# Designing a Minibinder for an F420-Dependent Oxidoreductase

The target is a PPOX class F420-dependent oxidoreductase from Actinomycetota; the sequence shown may be one domain of it.

Target sequence: MTAMSAIADEKYLQLTTFTRDGTPKQVPVWVVGMGDGTLGFTTALDTWKVKRIRHTPGVELVPSNARGVPKDGATPVEGTAEVVTGSRYEEILSRVKAKYGWQVGVVRFIAKLRRQEAVNCAVVVTLDS

The binder is a 63-residue helical minibinder.

Starting binder sequence: SEEKMKKLKKLIKDFLENPSEDSPEINEFFQQIEELMPNGEPKLIEEAFKEVYGEMKDLEKEQ

Structure prediction before any mutation:
Amino acid sequence: MTAMSAIADEKYLQLTTFTRDGTPKQVPVWVVGMGDGTLGFTTALDTWKVKRIRHTPGVELVPSNARGVPKDGATPVEGTAEVVTGSRYEEILSRVKAKYGWQVGVVRFIAKLRRQEAVNCAVVVTLDS
Amino acid sequence: SEEKMKKLKKLIKDFLENPSEDSPEINEFFQQIEELMPNGEPKLIEEAFKEVYGEMKDLEKEQ
Repeated sequence: MTAMSAIADEKYLQLTTFTRDGTPKQVPVWVVGMGDGTLGFTTALDTWKVKRIRHTPGVELVPSNARGVPKDGATPVEGTAEVVTGSRYEEILSRVKAKYGWQVGVVRFIAKLRRQEAVNCAVVVTLDS
Repeated sequence: SEEKMKKLKKLIKDFLENPSEDSPEINEFFQQIEELMPNGEPKLIEEAFKEVYGEMKDLEKEQ
């Protein structure tokens, strides 16, 4: 079993992205395995994590709880992130919907209520092993 | 049951009165719902959301 298989089964990962000067920024993400050894998650295009990935594609992932706090004993895994749109985004979104189910619908409903429907994208992470 | 639905509506109301777009808060909210509704009843959850939201919008119109 590879590290990719175990990490792809986690409900939440802490994603670490970096500012240009190397400052880590951490958020929880909903992750899916892509079946080819990569991971995917969806996010709004107009976010700081996307901006950071575009200039600094090196990222870290670690299994976490819902709040994004790493699980005891978990070791971060390094990877390279790529922002994707179009059909690649739709494939990742489909996998996210399959894994997270009704939660995707609620998030979209809340965004509609707040009139904060954003343009979405996805991120593909290729792990360094 | 009726008690579970009452608790579900209270959770939704508390969240919607102080909504957060931050992923940690919404994930915790989802965990609270899953603990209350372990069988995954998405239609009931959706109906509860619509009911609470409608009540909140009616109150806003009277202010």

The site poses a mixed chemical problem. The target offers a greasy, partly aromatic surface (W30, W102, V106, V107, F109, I110), edged by the positive charges of K11, R67 and R114 and the polar ring of Y12. A binder must bury oily side chains in the middle while satisfying charge and polarity around them. In the starting model, the binder's helix 2 and helix 3 do most of this work, helped by a loop near R114.

Every structure and every ranking below is computed; no laboratory measurement of binding supports them. Each design is compared with the template, the best design so far.

## I to M at position 26

Q: I26, on the binder's helix 2, lightly touches the target's V107 and I110. What happens when this branched side chain becomes the longer, more flexible M?

A: The design matches the template in silico, and the template stays. M26 makes no lasting contact with the target. Its flexibility may offset any gain in reach.

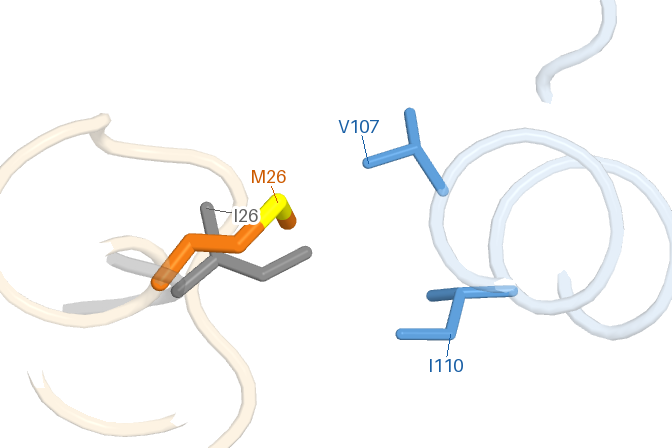
The change I to M at position 26, with the old side chain gray, the new one orange and the target's V107 and I110 blue. Each close-up shows one of several predicted models, with close polar atoms joined by dashes; only those that persist from model to model count as bonds in the text.

## M to V at position 37, D to A at position 58

Q: M37 sits in a binder loop and D58 on helix 3, and neither has a lasting contact with the target. Can changing both matter?

A: The design ranks level with the template in silico, which is kept. Neither V37 nor A58 gains a contact, though the unchanged E21 no longer rests against the target's R114. Positions this far from the target probably have little direct say in binding.

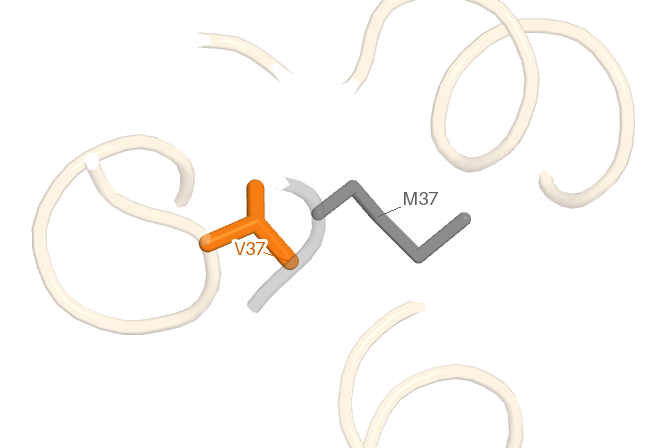
The change M to V at position 37, with no target residue close enough to be drawn.

## N to V at position 27, F to A at position 30

Q: On helix 2, N27 lies against the target's Y12 and A66 and hydrogen-bonds to W30 and to the backbone of A66. F30 is buried among W30, W102, Q103, V106 and V107. What if N becomes V and F becomes A?

A: The design underperforms the template in silico, so neither change is carried forward. The model gives no reliable placement for this variant, so its new contacts cannot be read. The pair removes both a hydrogen-bonding group and a large aromatic ring, and either loss could plausibly hurt; the trial cannot separate them.

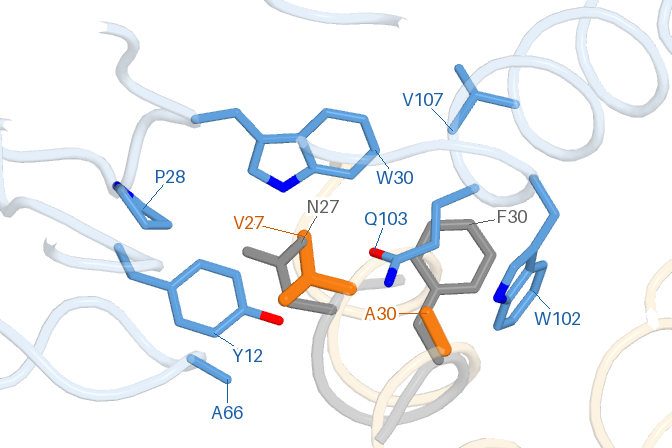
The changes N to V at position 27 and F to A at position 30, laid onto the earlier design's pose, with the target's Y12, P28, W30, A66, W102, Q103 and V107.

## Q to N at position 31

Q: Q31, on helix 2, only grazes the target's A66. What does the shorter amide N do here?

A: In silico it neither outperforms nor underperforms the template, which stays. N31 gains a hydrogen bond to the target's Y12. Elsewhere, F49 picks up I110 while E21 loses its packing against R114. One new polar contact may simply be too little to shift the prediction.

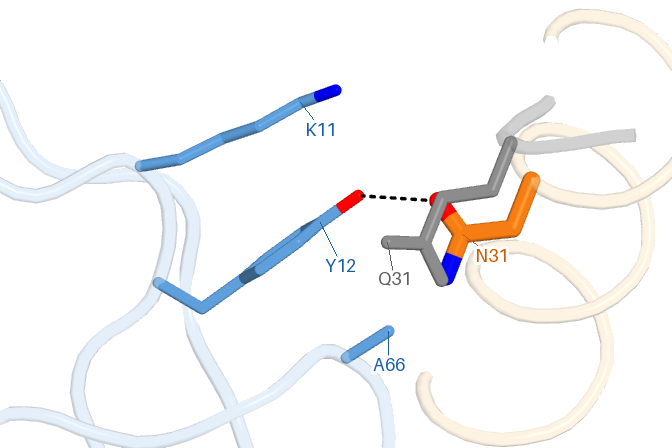
The change Q to N at position 31, with the target's K11, Y12 and A66.

## P to Y at position 19

Q: P19, in the loop after helix 1, rests against the target's R114. Would a large aromatic Y serve better?

A: The prediction puts the two designs level, and the template is unchanged. The backbone of Y19, not its ring, hydrogen-bonds to R114, as does the backbone of L16. E21 trades its packing on R114 and its hydrogen bond to Q116 for contact with V107 and I110, and P24 loses R67. Gains and losses may roughly cancel.

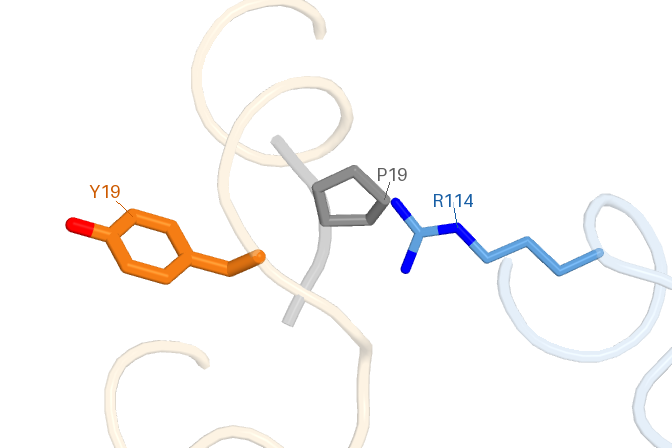
The change P to Y at position 19, with the target's R114.

## I to W at position 45

Q: I45, on helix 3, packs against the target's W102. Does a second tryptophan make a better partner?

A: No: the design underperforms in silico, and the template keeps I45. The model finds no dependable pose, so W45's contacts are unknown. The likeliest reason is size, with W too bulky for the space that I fills.

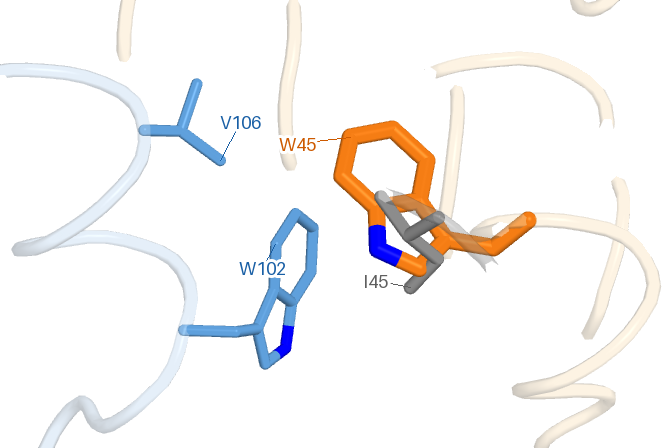
The change I to W at position 45, with the target's W102 and V106.

## E to L at position 28

Q: E28, on helix 2, packs against the target's R67 and forms a salt bridge with it. What is the cost of replacing that charge with the oily L?

A: None that the ranking shows: the design performs on a par with the template in silico, which remains in place. L28 still lies against R67, without the salt bridge. F49 gains I110, while E21 loses its hydrogen bond to Q116. The remaining contact with R67 may make up for the lost charge pairing.

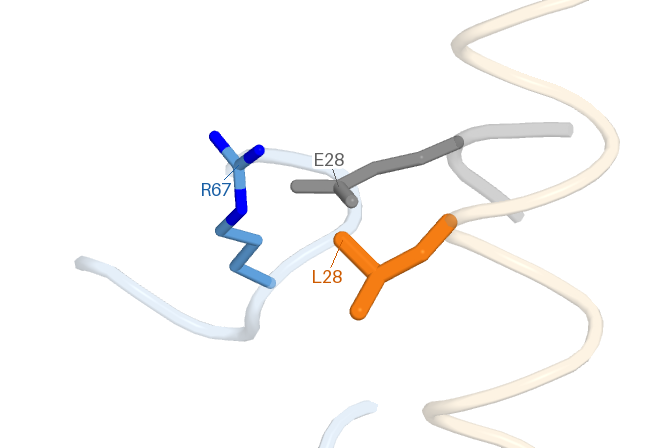
The change E to L at position 28, with the target's R67.

## I to D at position 33, E to Q at position 34

Q: I33 packs against the target's W102. Its helix 2 neighbor E34 forms a salt bridge with K11 and a hydrogen bond with Q103. What if I becomes D and E becomes Q?

A: The design underperforms the template in silico, and both changes are dropped. No trustworthy pose emerges. A charge facing W102 and the loss of the charge that pairs with K11 are both plausible causes, but they were tested only together.

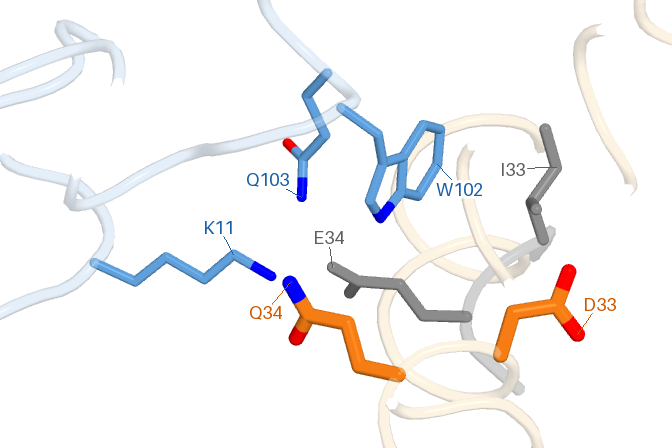
The changes E to Q at position 34 and I to D at position 33, laid onto the earlier design's pose, with the target's K11, W102 and Q103.

## E to L at position 21, S to Q at position 23

Q: E21, in the loop, packs against the target's R114, forms a salt bridge with it and hydrogen-bonds to Q116. S23, at the start of helix 2, touches P28. What if E becomes L and S becomes Q?

A: This design outperforms the template in silico, and both changes are carried forward. L21 now packs against I110, A111, R114 and Q116, while Q23 keeps P28. Broader nonpolar contact from L21 may outweigh the lost salt bridge, though the trial does not show how much each change contributes.

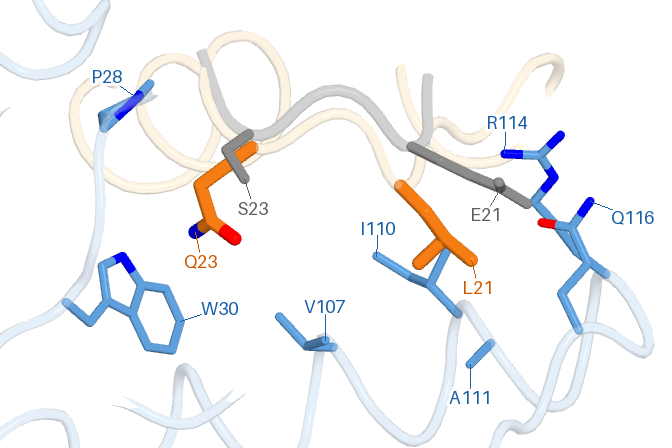
The changes E to L at position 21 and S to Q at position 23, with the target's P28, W30, V107, I110, A111, R114 and Q116.

## I to F at position 26, F to L at position 49

Q: In the new template, I26 packs against the target's V107, and F49, on helix 3, against V106 and F109. What happens when the aromatic ring leaves position 49 and one appears at position 26?

A: The design outperforms the template by a wide margin in silico, and both changes are kept. F26 reaches V107 and I110; L49 meets F109 and I110. Q23 also gains W30, Q31 gains A66 and E34 gains W102, while P19 loses R114 and L21 loses I110 and A111. The new pair may share the oily surface better, but neither change was tested alone.

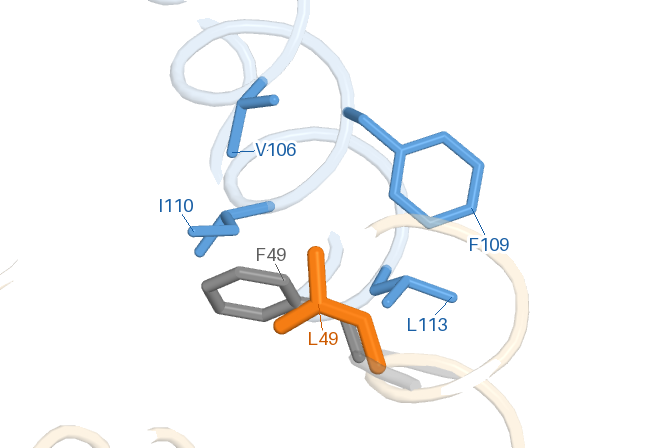
The change F to L at position 49, with the old binder laid onto the new pose and the target's V106, F109, I110 and L113.

## Q to E at position 31

Q: Q31 now packs against the target's A66. E is almost the same size but carries a negative charge. Does the charge matter?

A: It appears to: the design outperforms the template in silico, and E31 is carried forward. E31 packs against Y12 and hydrogen-bonds to it, while Y53 loses a hydrogen bond to the backbone of L113. Since N31 earlier bonded to Y12 without any gain, the negative charge, in a region that includes K11, may be what helps.

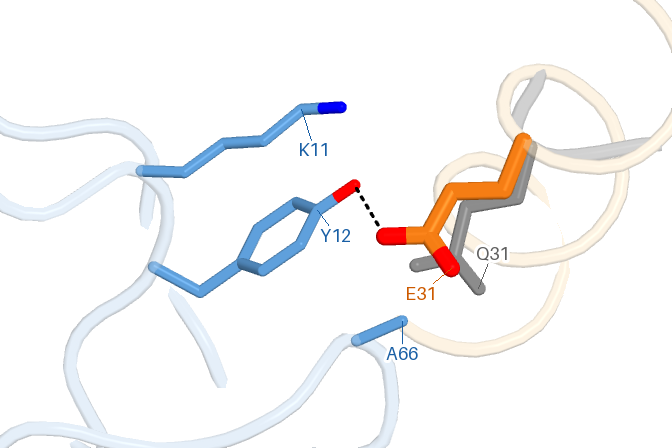
The change Q to E at position 31, with the target's K11, Y12 and A66.

## L to V at position 16, I to V at position 45

Q: L16, on helix 1, has no lasting contact with the target, while I45 packs against W102 and V106. What does trimming both to V do?

A: The design falls far below the template in silico, and the template stays. V16 just grazes R114, and V45 keeps V106 but loses W102. The smaller V45 may leave W102 less well covered, but this pair alone cannot say which change does the damage.

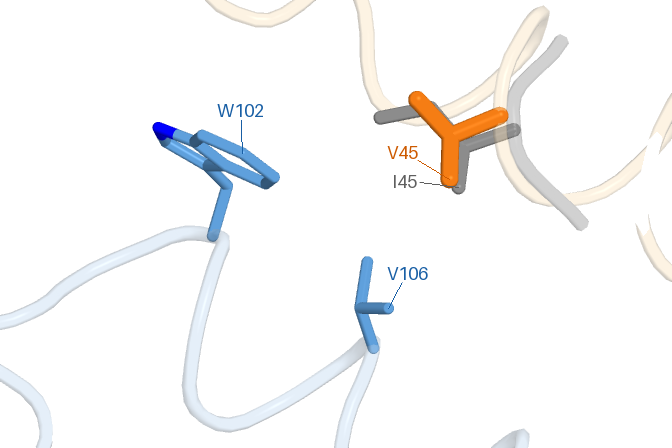
The change I to V at position 45, with the target's W102 and V106.

## L to V at position 16

Q: Here L16 alone becomes V, and I45 stays. How much can a residue without a lasting target contact matter?

A: A great deal: the design again underperforms by a wide margin in silico, and L16 is retained. V16 has no lasting target contact either, so the interface does not explain the drop. The smaller side chain may weaken packing within the binder itself.

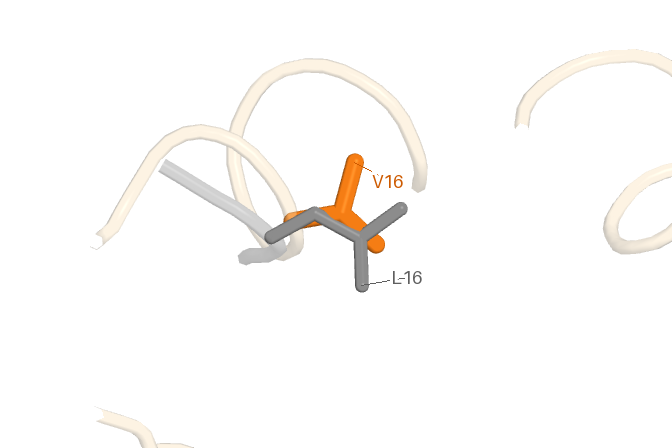
The change L to V at position 16, with no target residue close enough to be drawn.

## P to V at position 24, F to W at position 26

Q: P24, on helix 2, packs against the target's P28 and R67, and F26 against V107 and I110. What if P becomes V and F becomes the larger W?

A: The design is far worse than the template in silico, and neither change is kept. Yet V24 and W26 preserve the contacts of the residues they replace. Elsewhere, E25 loses a salt bridge with R67, I45 loses V106 and Y53 loses R114, while L16 gains I110 and Y53 bonds to the backbone of L113. W's extra bulk may push neighbors out of place, but the cause is not isolated.

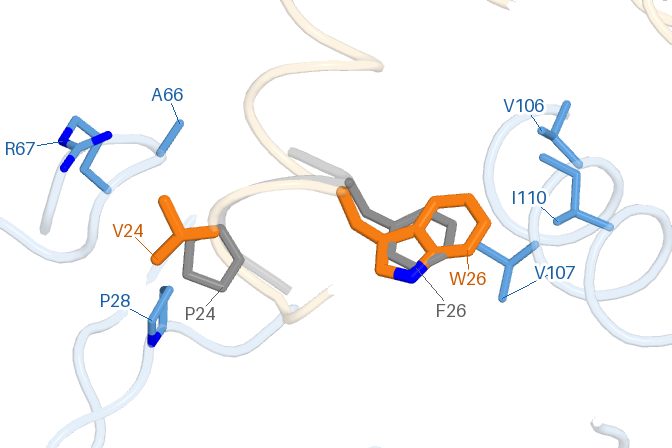
The changes P to V at position 24 and F to W at position 26, with the target's P28, A66, R67, V106, V107 and I110.

## F to Y at position 30, E to D at position 31

Q: F30 still sits among W30, W102, Q103, V106 and V107, and E31 holds Y12. Y adds a hydroxyl to the ring, and D shortens the acid. Are these small changes tolerated?

A: Not in the prediction: the design underperforms by a wide margin in silico, and the template stands. The pose is too uncertain to read. A polar group in an oily pocket, or an acid too short for Y12, could be to blame; the two remain entangled.

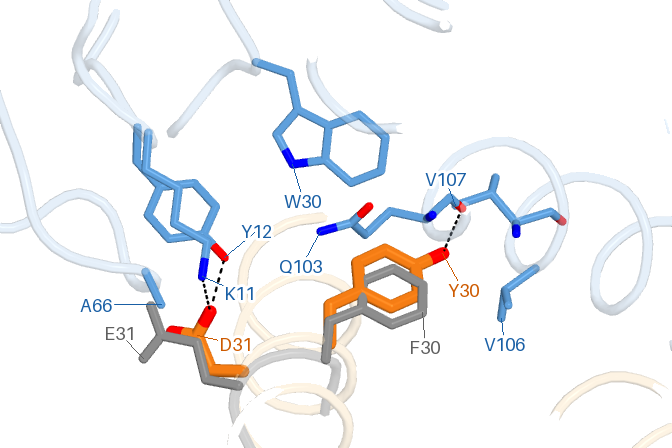
The changes F to Y at position 30 and E to D at position 31, with the target's K11, Y12, W30, A66, Q103, V106 and V107.

## P to Q at position 24

Q: P24 alone now becomes Q, a longer, polar side chain. Can it still serve P28 and R67?

A: Only in part: the design underperforms the template in silico, and P24 stays. Q24 keeps R67 but loses P28, although Y53 gains a hydrogen bond to the backbone of L113. A polar side chain probably suits the nonpolar P28 less well.

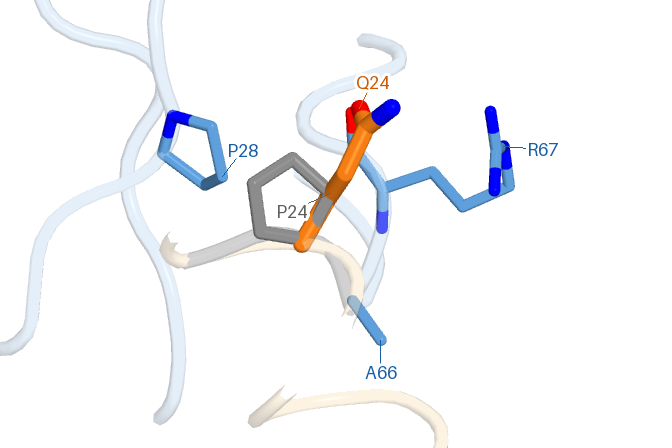
The change P to Q at position 24, with the target's P28, A66 and R67.

## The final design

The best design carries L21, Q23, F26, E31 and L49, and it far outperforms the starting design in silico.

Final binder sequence: SEEKMKKLKKLIKDFLENPSLDQPEFNEFFEQIEELMPNGEPKLIEEALKEVYGEMKDLEKEQ

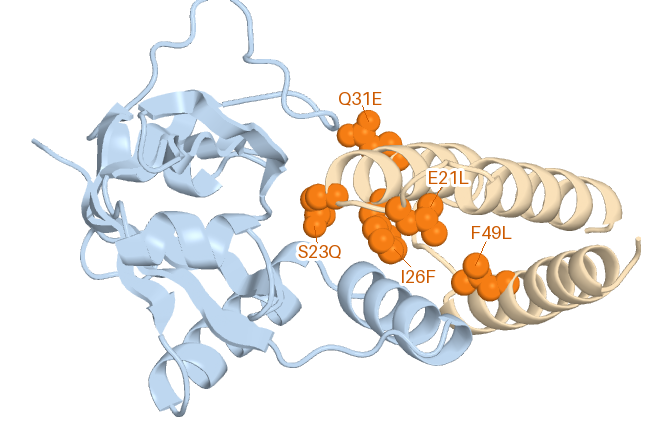
The whole final complex, with the target pale blue, the binder pale orange and the side chains that differ from the start shown as orange spheres.

## What this target wants from a binder

The predictions favor an oily core on helices 2 and 3. Position 30 carries much of it: keep F there, since both designs that altered it fell, though each also changed a neighbor. Position 26 seems to want F, and position 49 L, a pairing tested only together. At 45, keep I; W ranks worse, and V was tried only alongside the harmful change at 16. I33 covers W102, and a charge there is a risk.

Around that core, match the polar edge. E31 is favored near Y12, and N27 and E34 are worth keeping for their hydrogen bonds and, at 34, the salt bridge with K11, though neither was tested alone. Near R67, P24 is preferred over Q, while E28 can become L at no predicted cost. Near R114, L21 is a sound choice, with the credit shared with Q23.

Avoid extra bulk at 45, and be wary of it at 26. Finally, protect L16: it has no lasting target contact, yet trimming it alone brings a large predicted loss.